Designing a minibinder against an integron gene cassette protein

The site on this bacterial integron gene cassette protein posed a problem of mixed chemistry. Aromatic and aliphatic side chains lay beside charged groups and loop backbone, so a binder had to cover greasy surface while compensating the polar groups it stripped of water. All structures and binding effects described here were computed, and none was measured.

Target sequence: MKIFNFKSDLFKPYLPEECQVNPNVYGFEFCHWLSRELAQRSIYTSYPEFEDWGWFLEISDGDRELWICCMGELDNDEYVWKYYIKEHKSFWGKRKWTDAEISEIESKISDVLLSSNIKVAVDED

Starting binder sequence: GLTKKELIEEGKKIAREFLEENGASSLIDEVLEDVTQVLKQIGKSSEDKLKDFVEQFILHNYPEYFN

Structure prediction before any mutation:
């Protein structure tokens, strides 16, 4: 699984503190921006959703579901961000996402970030 | 205090007035949908500072229509 990371102030939190998932766990602002940028490129996601670890966007292709998982934190006065794509578990009998389909979405996200002068680093798990 | 539905409707009213006052009426439909969704997500936690939150949310996410 590829984990993408970058540093940027572009997604500085603006949600009220009590609306953040957990102390120093951010992602809404990144997800909200990303969902709009992807929509301009015909990739349609859910509105940002959250778990205890961060935020995510869901892409659904009928009964196949893919999550773009996004998380951020303030570390030594710098905002650091991570994202990765995972298949969300679906009913039995559903097709999986191919590596090519996932790579295409990863490429679009990297391109969108690069268009805002954000170059991502990739860590292989 | 306000119900969640009343909070959302008040937030939409604030958003509409803010856009009209700033010459951004072309954005009304898009922004009102976005404001509806964000207020659903954060619920009543924005109630005390609803106007400030809605205006800052719009300025942050739709900056190309403001100075």
């Amino acid at each position: 699984m590829k984990i993408f990371n970058f540093k940027s102030d572009l997604f500085k939190p603006y949600l009220p503190e009590e609306c953040q998932v957990n102390p120093n766990v951010y992602g809404f602002e990144f997800c909200h921006w990303l969902s709009r940028e992807l929509a301009q490129r015909s990739i349609y996601t859910s509105y940002p959703e959250f778990e205890d670890w961060g935020w995510f966007l869901e892409i659904s292709d009928g009964d196949r579901e893919l999550w773009i998982c996004c998380m951020g934190e303030l570390d030594n006065d710098e905002y650091v961000w991570k994202y990765y794509i995972k298949e969300h578990k679906s009913f039995w009998g559903k097709r999986k996402w191919t590596d090519a389909e996932i790579s295409e979405i990863e490429s679009k996200i990297s391109d969108v970030l690069l268009s805002s002068n954000i170059k991502v680093a990739v860590d292989e798990d | 205090g306000l119900t969640k539905k009343e909070l959302i409707e008040e937030g939409k009213k604030i958003a509409r007035e803010f856009l009209e006052e700033n010459g951004a009426s072309s954005l009304i439909d898009e922004v009102l949908e976005d404001v509806t969704q964000v207020l659903k997500q954060i619920g009543k936690s924005s109630e005390d500072k609803l106007k400030d939150f809605v205006e800052q949310f719009i300025l942050h996410n739709y900056p190309e229509y403001f100075n």

The starting binder, 67 residues long, met the target mainly through its second and third helices. Every mutation was made in the binder, and each mutant was compared with its parent, the best design up to that point.

With asparagine in place of Gln37, predicted binding to the target was essentially unaffected. Both amides packed against the target's Tyr47 from the second helix, suggesting that this contact could spare a methylene group. The parent was kept.

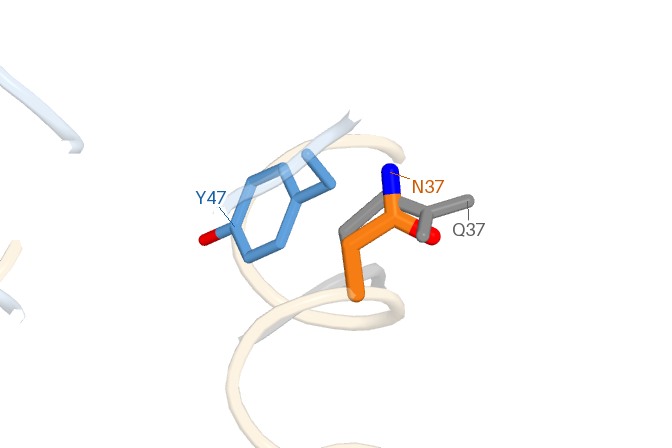
Asparagine in place of Gln37 beside target Tyr47, with the old side chain gray, the new one orange and the target blue. Only one of the repeated predictions is pictured each time, with dashes for its possible hydrogen bonds; the discussion ignores those that don't recur across predictions.

Putting arginine in place of Phe57 left the parent much the better predicted binder. From the third helix, phenylalanine had rested against the target's Tyr14, Phe28 and His32. The mutant could not be placed reliably, plausibly because a charge was costly to bury among those rings.

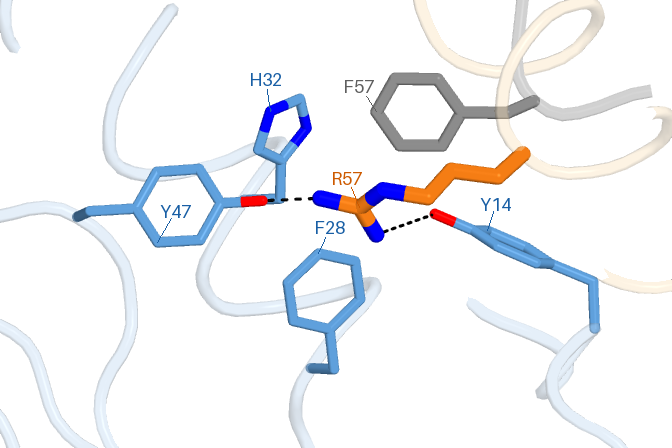
Arginine in place of Phe57, with target Tyr14, Phe28, His32 and Tyr47.

Set against the parent, a mutant with alanine in place of Ser45, isoleucine in place of Phe57 and lysine in place of Asn61 came out far worse in predicted binding. Loop residue Ser45 had only grazed the target, but Phe57 had packed among its aromatics, and Asn61 had hydrogen-bonded to target Tyr14 and His32. No dependable pose emerged, and no single mutation could be blamed.

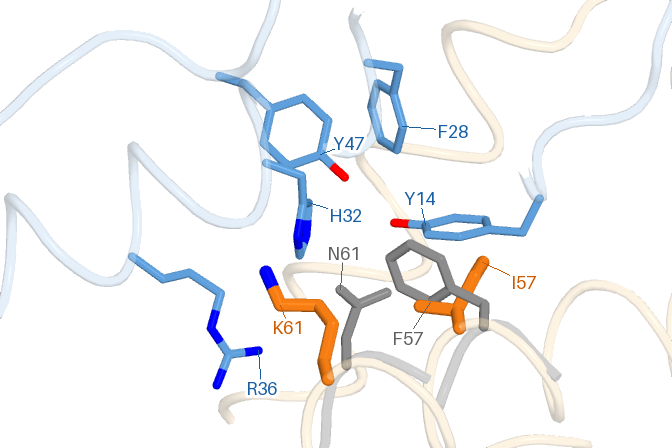
Lysine in place of Asn61 and isoleucine in place of Phe57, laid onto the parent's pose, with target Tyr14, Phe28, His32 and Arg36.

With tryptophan in place of Ile42, leucine in place of His60 and isoleucine in place of Asn61, predicted binding fell sharply. Ile42 had reached from a loop to target Leu15 and Cys19, and His60 had leaned on target Tyr14. The mutant's placement was uncertain. Losing the Asn61 amide might have mattered, but so might either accompanying change.

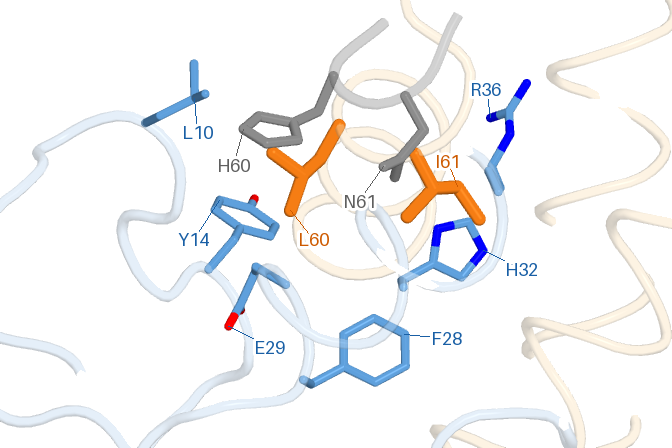
Isoleucine in place of Asn61 and leucine in place of His60, with target Tyr14, Phe28, His32 and Arg36.

Glutamate in place of Asp34 made the parent the better predicted binder of the two. On the second helix, aspartate had formed a salt bridge with target Arg36 and hydrogen bonds to target His32 and Tyr47. Glutamate kept the charge yet gave no trustworthy pose, hinting that the carboxylate's reach mattered.

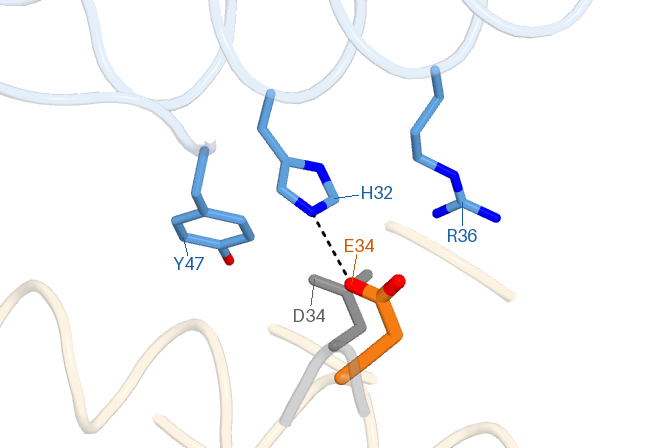
Glutamate in place of Asp34, with target His32, Arg36 and Tyr47.

Compared with the parent, the mutant with valine in place of Tyr62 was predicted to bind worse. This loop tyrosine had both packed against and hydrogen-bonded to target Arg36. Valine offered neither ring nor hydroxyl, which may explain why the mutant found no convincing position.

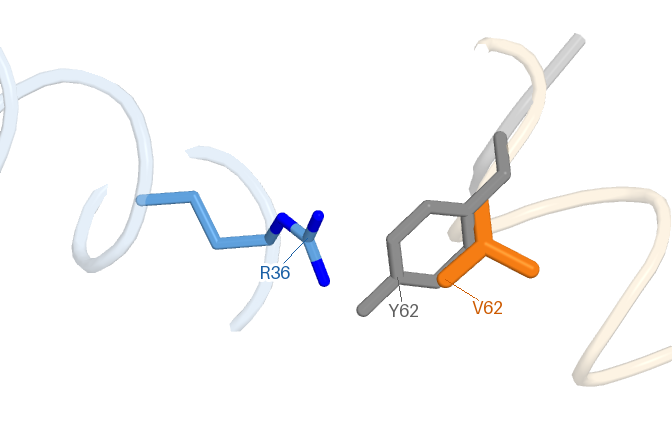
Valine in place of Tyr62, with target Arg36.

With valine in place of Asp34, predicted binding weakened. The pose was again uncertain, and valine could not have supplied aspartate's salt bridge or side-chain hydrogen bonds. Together with glutamate, this suggested that the position needed both polarity and the appropriate length.

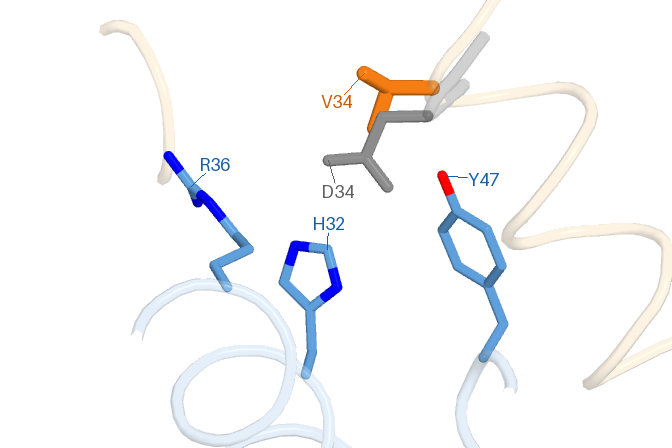
Valine in place of Asp34, with target His32, Arg36 and Tyr47.

Once valine stood in place of Phe57, the parent was predicted to be by far the better binder. No reliable complex was obtained. Although nonpolar, valine was probably too short to fill the space beside target Tyr14 and Phe28, so the parent stayed.

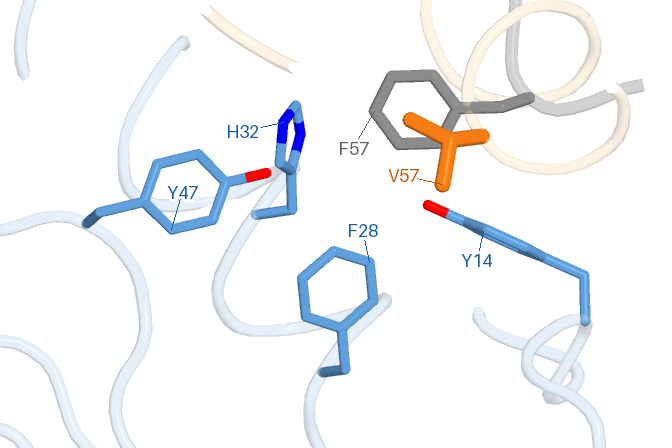
Valine in place of Phe57, with target Tyr14, Phe28, His32 and Tyr47.

Against the parent, valine in place of Ser45 came out far better in predicted binding. Serine had scarcely reached target Glu18 and Cys19, whereas valine packed on Cys19. Binder Ser46 gained hydrogen bonds to target Glu18, and Ile42 reached target Phe28, although Asp34 lost some contact. A small nonpolar side chain seemed to seat the whole loop, and this mutant became the parent.

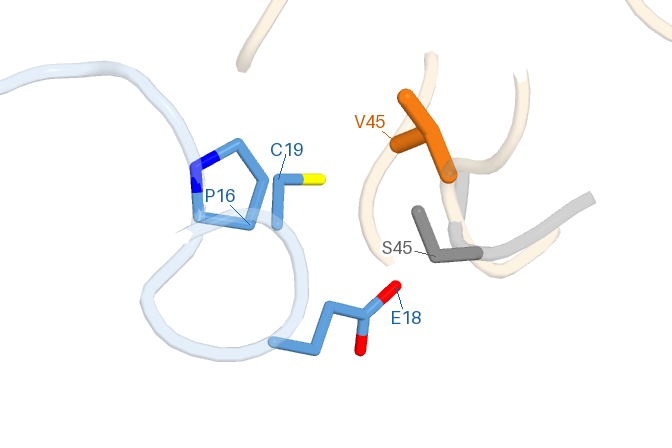
Valine in place of Ser45, with target Pro16, Glu18 and Cys19.

With methionine in place of Lys49, predicted binding was far worse. Both side chains packed on target Pro16 from the third helix, so the direct contact explained little. However, binder Ser46 lost its bonds to target Glu18 and Ile42 left target Phe28, suggesting that lysine had helped position the loop.

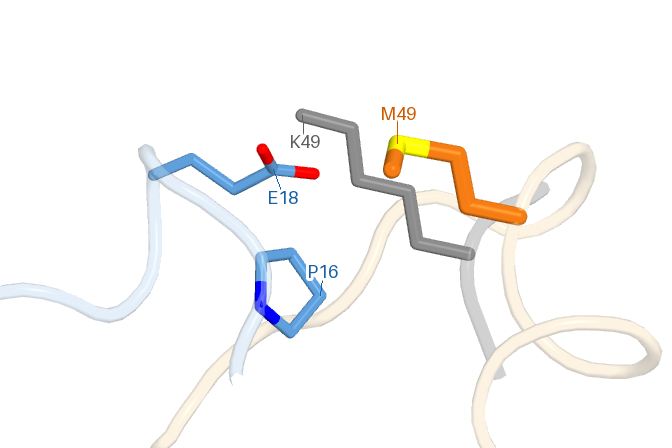
Methionine in place of Lys49, with target Pro16 and Glu18.

Phenylalanine in place of Val38 left the parent far ahead as a predicted binder. The ring kept valine's packing on target Phe28 and Tyr47 and added target Leu15. Yet binder Ser46 parted from target Glu18, and Lys49 from target Pro16, as though the extra bulk had pried the neighboring surfaces apart.

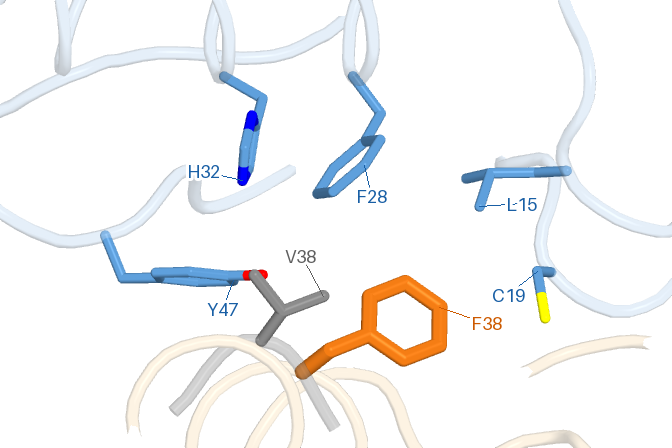
Phenylalanine in place of Val38, with target Leu15, Phe28 and Tyr47.

Relative to the parent, leucine in place of Phe53 came out about even in predicted binding. Leucine retained target Leu15 and Pro16 but gave up target Tyr14 and Phe28. Binder Glu30 also lost a salt bridge to target Arg36, while Asp34 and Gln41 gained contacts with target Tyr47, perhaps compensating. Phenylalanine was retained.

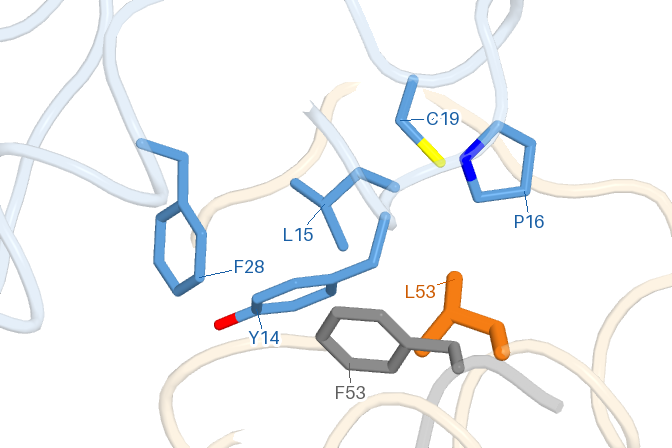
Leucine in place of Phe53, with target Tyr14, Leu15, Pro16 and Phe28.

With tryptophan in place of Gln37, predicted binding dropped steeply. The indole still packed on target Tyr47, but binder Ile42 and Phe53 lost target Phe28, and Lys49 lost target Pro16. Since the smaller asparagine had been tolerated, bulk here probably shifted the binder off its other contacts.

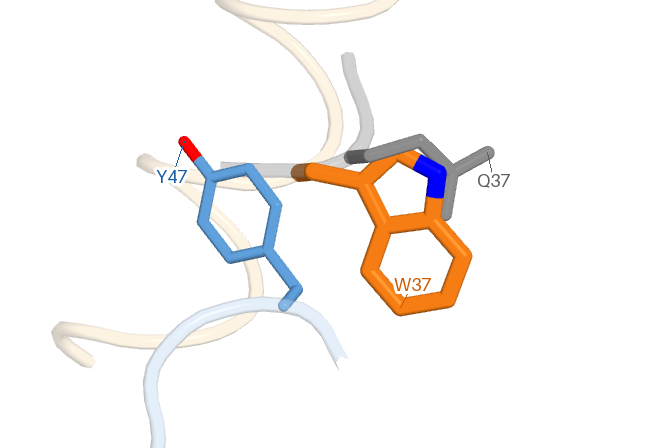
Tryptophan in place of Gln37, with target Tyr47.

Asparagine in place of Glu30 left the parent the stronger predicted binder. Glutamate, on the second helix, had paired with target Arg36, whereas the shorter, neutral amide made no lasting contact. Binder Asn61 also stopped packing on target His32. The lost charge was a likely cause, though the Leu53 mutant had shed the same bridge without a net penalty.

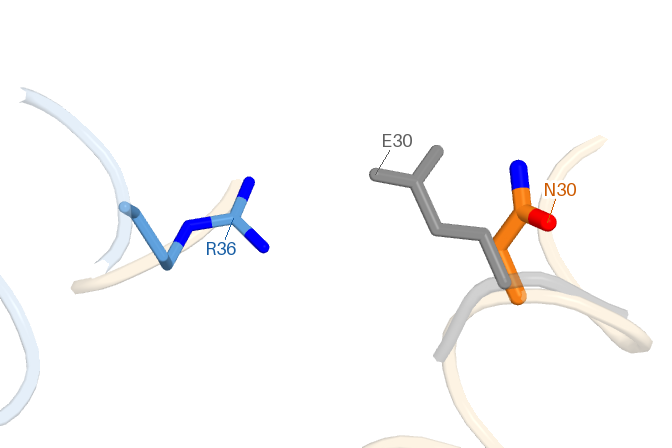
Asparagine in place of Glu30, with target Arg36.

Alongside the parent, the mutant with leucine in place of Phe57 came out better in predicted binding. Leucine kept target Tyr14 and Phe28 but released target His32, on which binder Asp34 now packed while regaining hydrogen bonds to target Tyr47. Uncharged, longer than valine and smaller than phenylalanine, leucine apparently fitted well. It was carried forward with Val45.

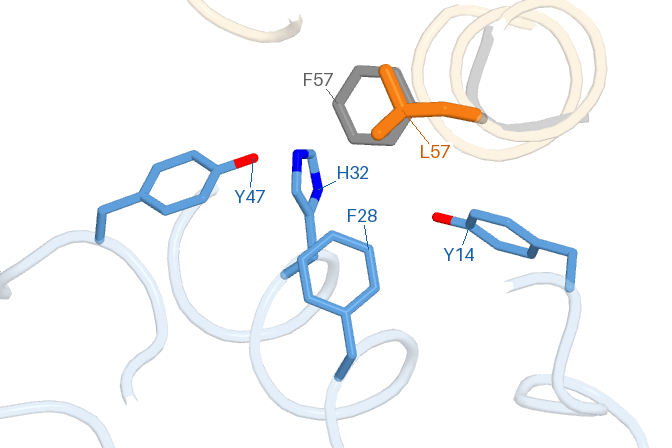
Leucine in place of Phe57, with target Tyr14, Phe28, His32 and Tyr47.

With glutamine in place of Leu57, predicted binding was much poorer. Glutamine preserved the packing and even hydrogen-bonded to target Tyr14 and His32, while binder Asp34 lost its recent gains. The new bonds probably failed to repay the cost of removing an amide from water.

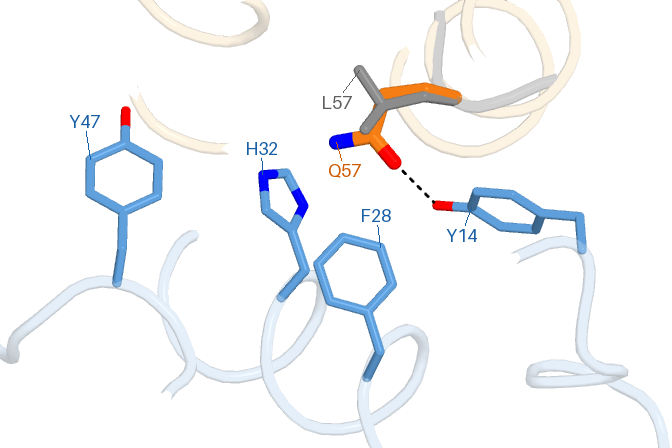
Glutamine in place of Leu57, with target Tyr14, Phe28, His32 and Tyr47.

With leucine in place of Ala24, serine in place of Gln41 and lysine in place of Gly43, the parent was outperformed as a predicted binder. Position 24 made no steady target contact before or after. Position 41 traded packing on target Phe50 for a hydrogen bond to the backbone of target Pro48. Where glycine had made no lasting contact, Lys43 packed on target Cys19 and Phe50 and hydrogen-bonded to the backbone of target Gln20. Binder Ile42 also reached target Phe28 and Trp55. The credit could not be divided, and all three mutations entered the new parent.

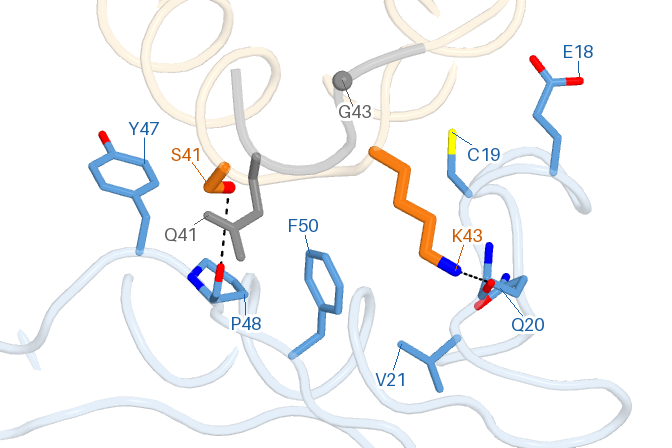
Serine in place of Gln41 and lysine in place of Gly43, with target Cys19, Gln20, Pro48 and Phe50.

Judged against that parent, phenylalanine in place of His60 came out roughly equivalent in predicted binding. Histidine had touched only target Tyr14, while phenylalanine also reached target Leu10, Phe11 and Trp33. The contacts did not explain why broader packing brought no gain, and histidine stayed.

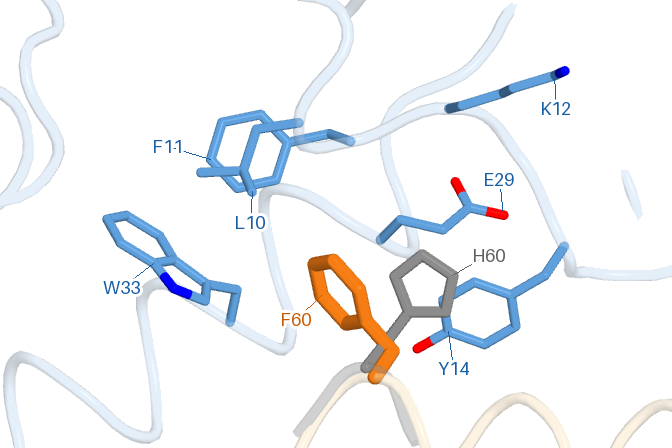
Phenylalanine in place of His60, with target Leu10, Phe11, Tyr14 and Trp33.

With isoleucine in place of Val38, predicted binding hardly changed. Both packed on target Phe28, His32 and Tyr47. Binder Asp34 gained contacts with target Arg36 and Tyr47, but it and Asn61 lost hydrogen bonds to target His32. The position seemed to accept an extra methylene, though not a ring, and valine was kept.

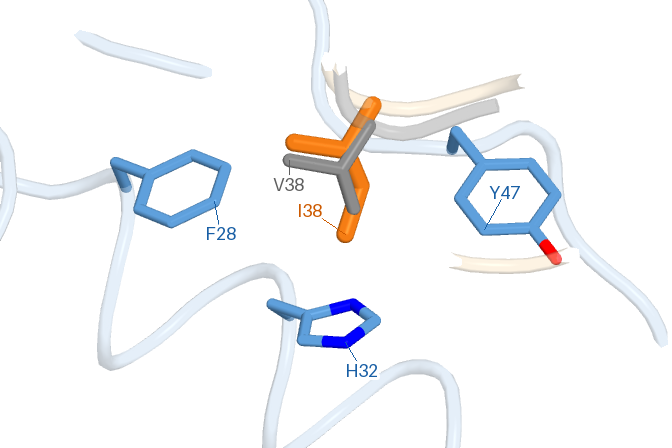
Isoleucine in place of Val38, with target Phe28, His32 and Tyr47.

The best design overall therefore carried Leu24, Ser41, Lys43, Val45 and Leu57. It was predicted to bind far better than the starting binder, with a confidently modelled interface.

Final binder sequence: GLTKKELIEEGKKIAREFLEENGLSSLIDEVLEDVTQVLKSIKKVSEDKLKDFVEQLILHNYPEYFN

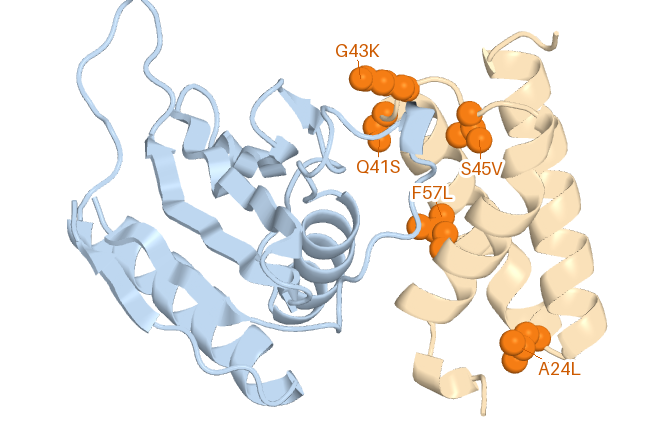
The final complex, with the target pale blue, the binder pale orange and side chains that differ from the start as orange spheres.

The predictions favored a closely sized nonpolar center: binder Val38 or isoleucine, Ile42, Phe53 or leucine, and Leu57, together covering target Tyr14, Leu15 and Phe28. They also favored a well-seated loop, with Val45 on target Cys19, Ser46 bonded to target Glu18 and Lys49 nearby. Ser41 and Lys43 offered hydrogen bonds to the target's backbone, but were supported only jointly with Leu24. Around target His32 and Arg36, the preferred binder kept acidic Glu30 and Asp34, aromatic Tyr62 and the Asn61 amide, although Asn61 was never changed alone.

The predictions disfavored large rings at binder positions 37 and 38, charged, polar or undersized side chains at 57, methionine at 49, and a longer acid or a nonpolar residue at 34. Additional contacts alone did not ensure better predicted binding, particularly when they came at the expense of neighboring ones.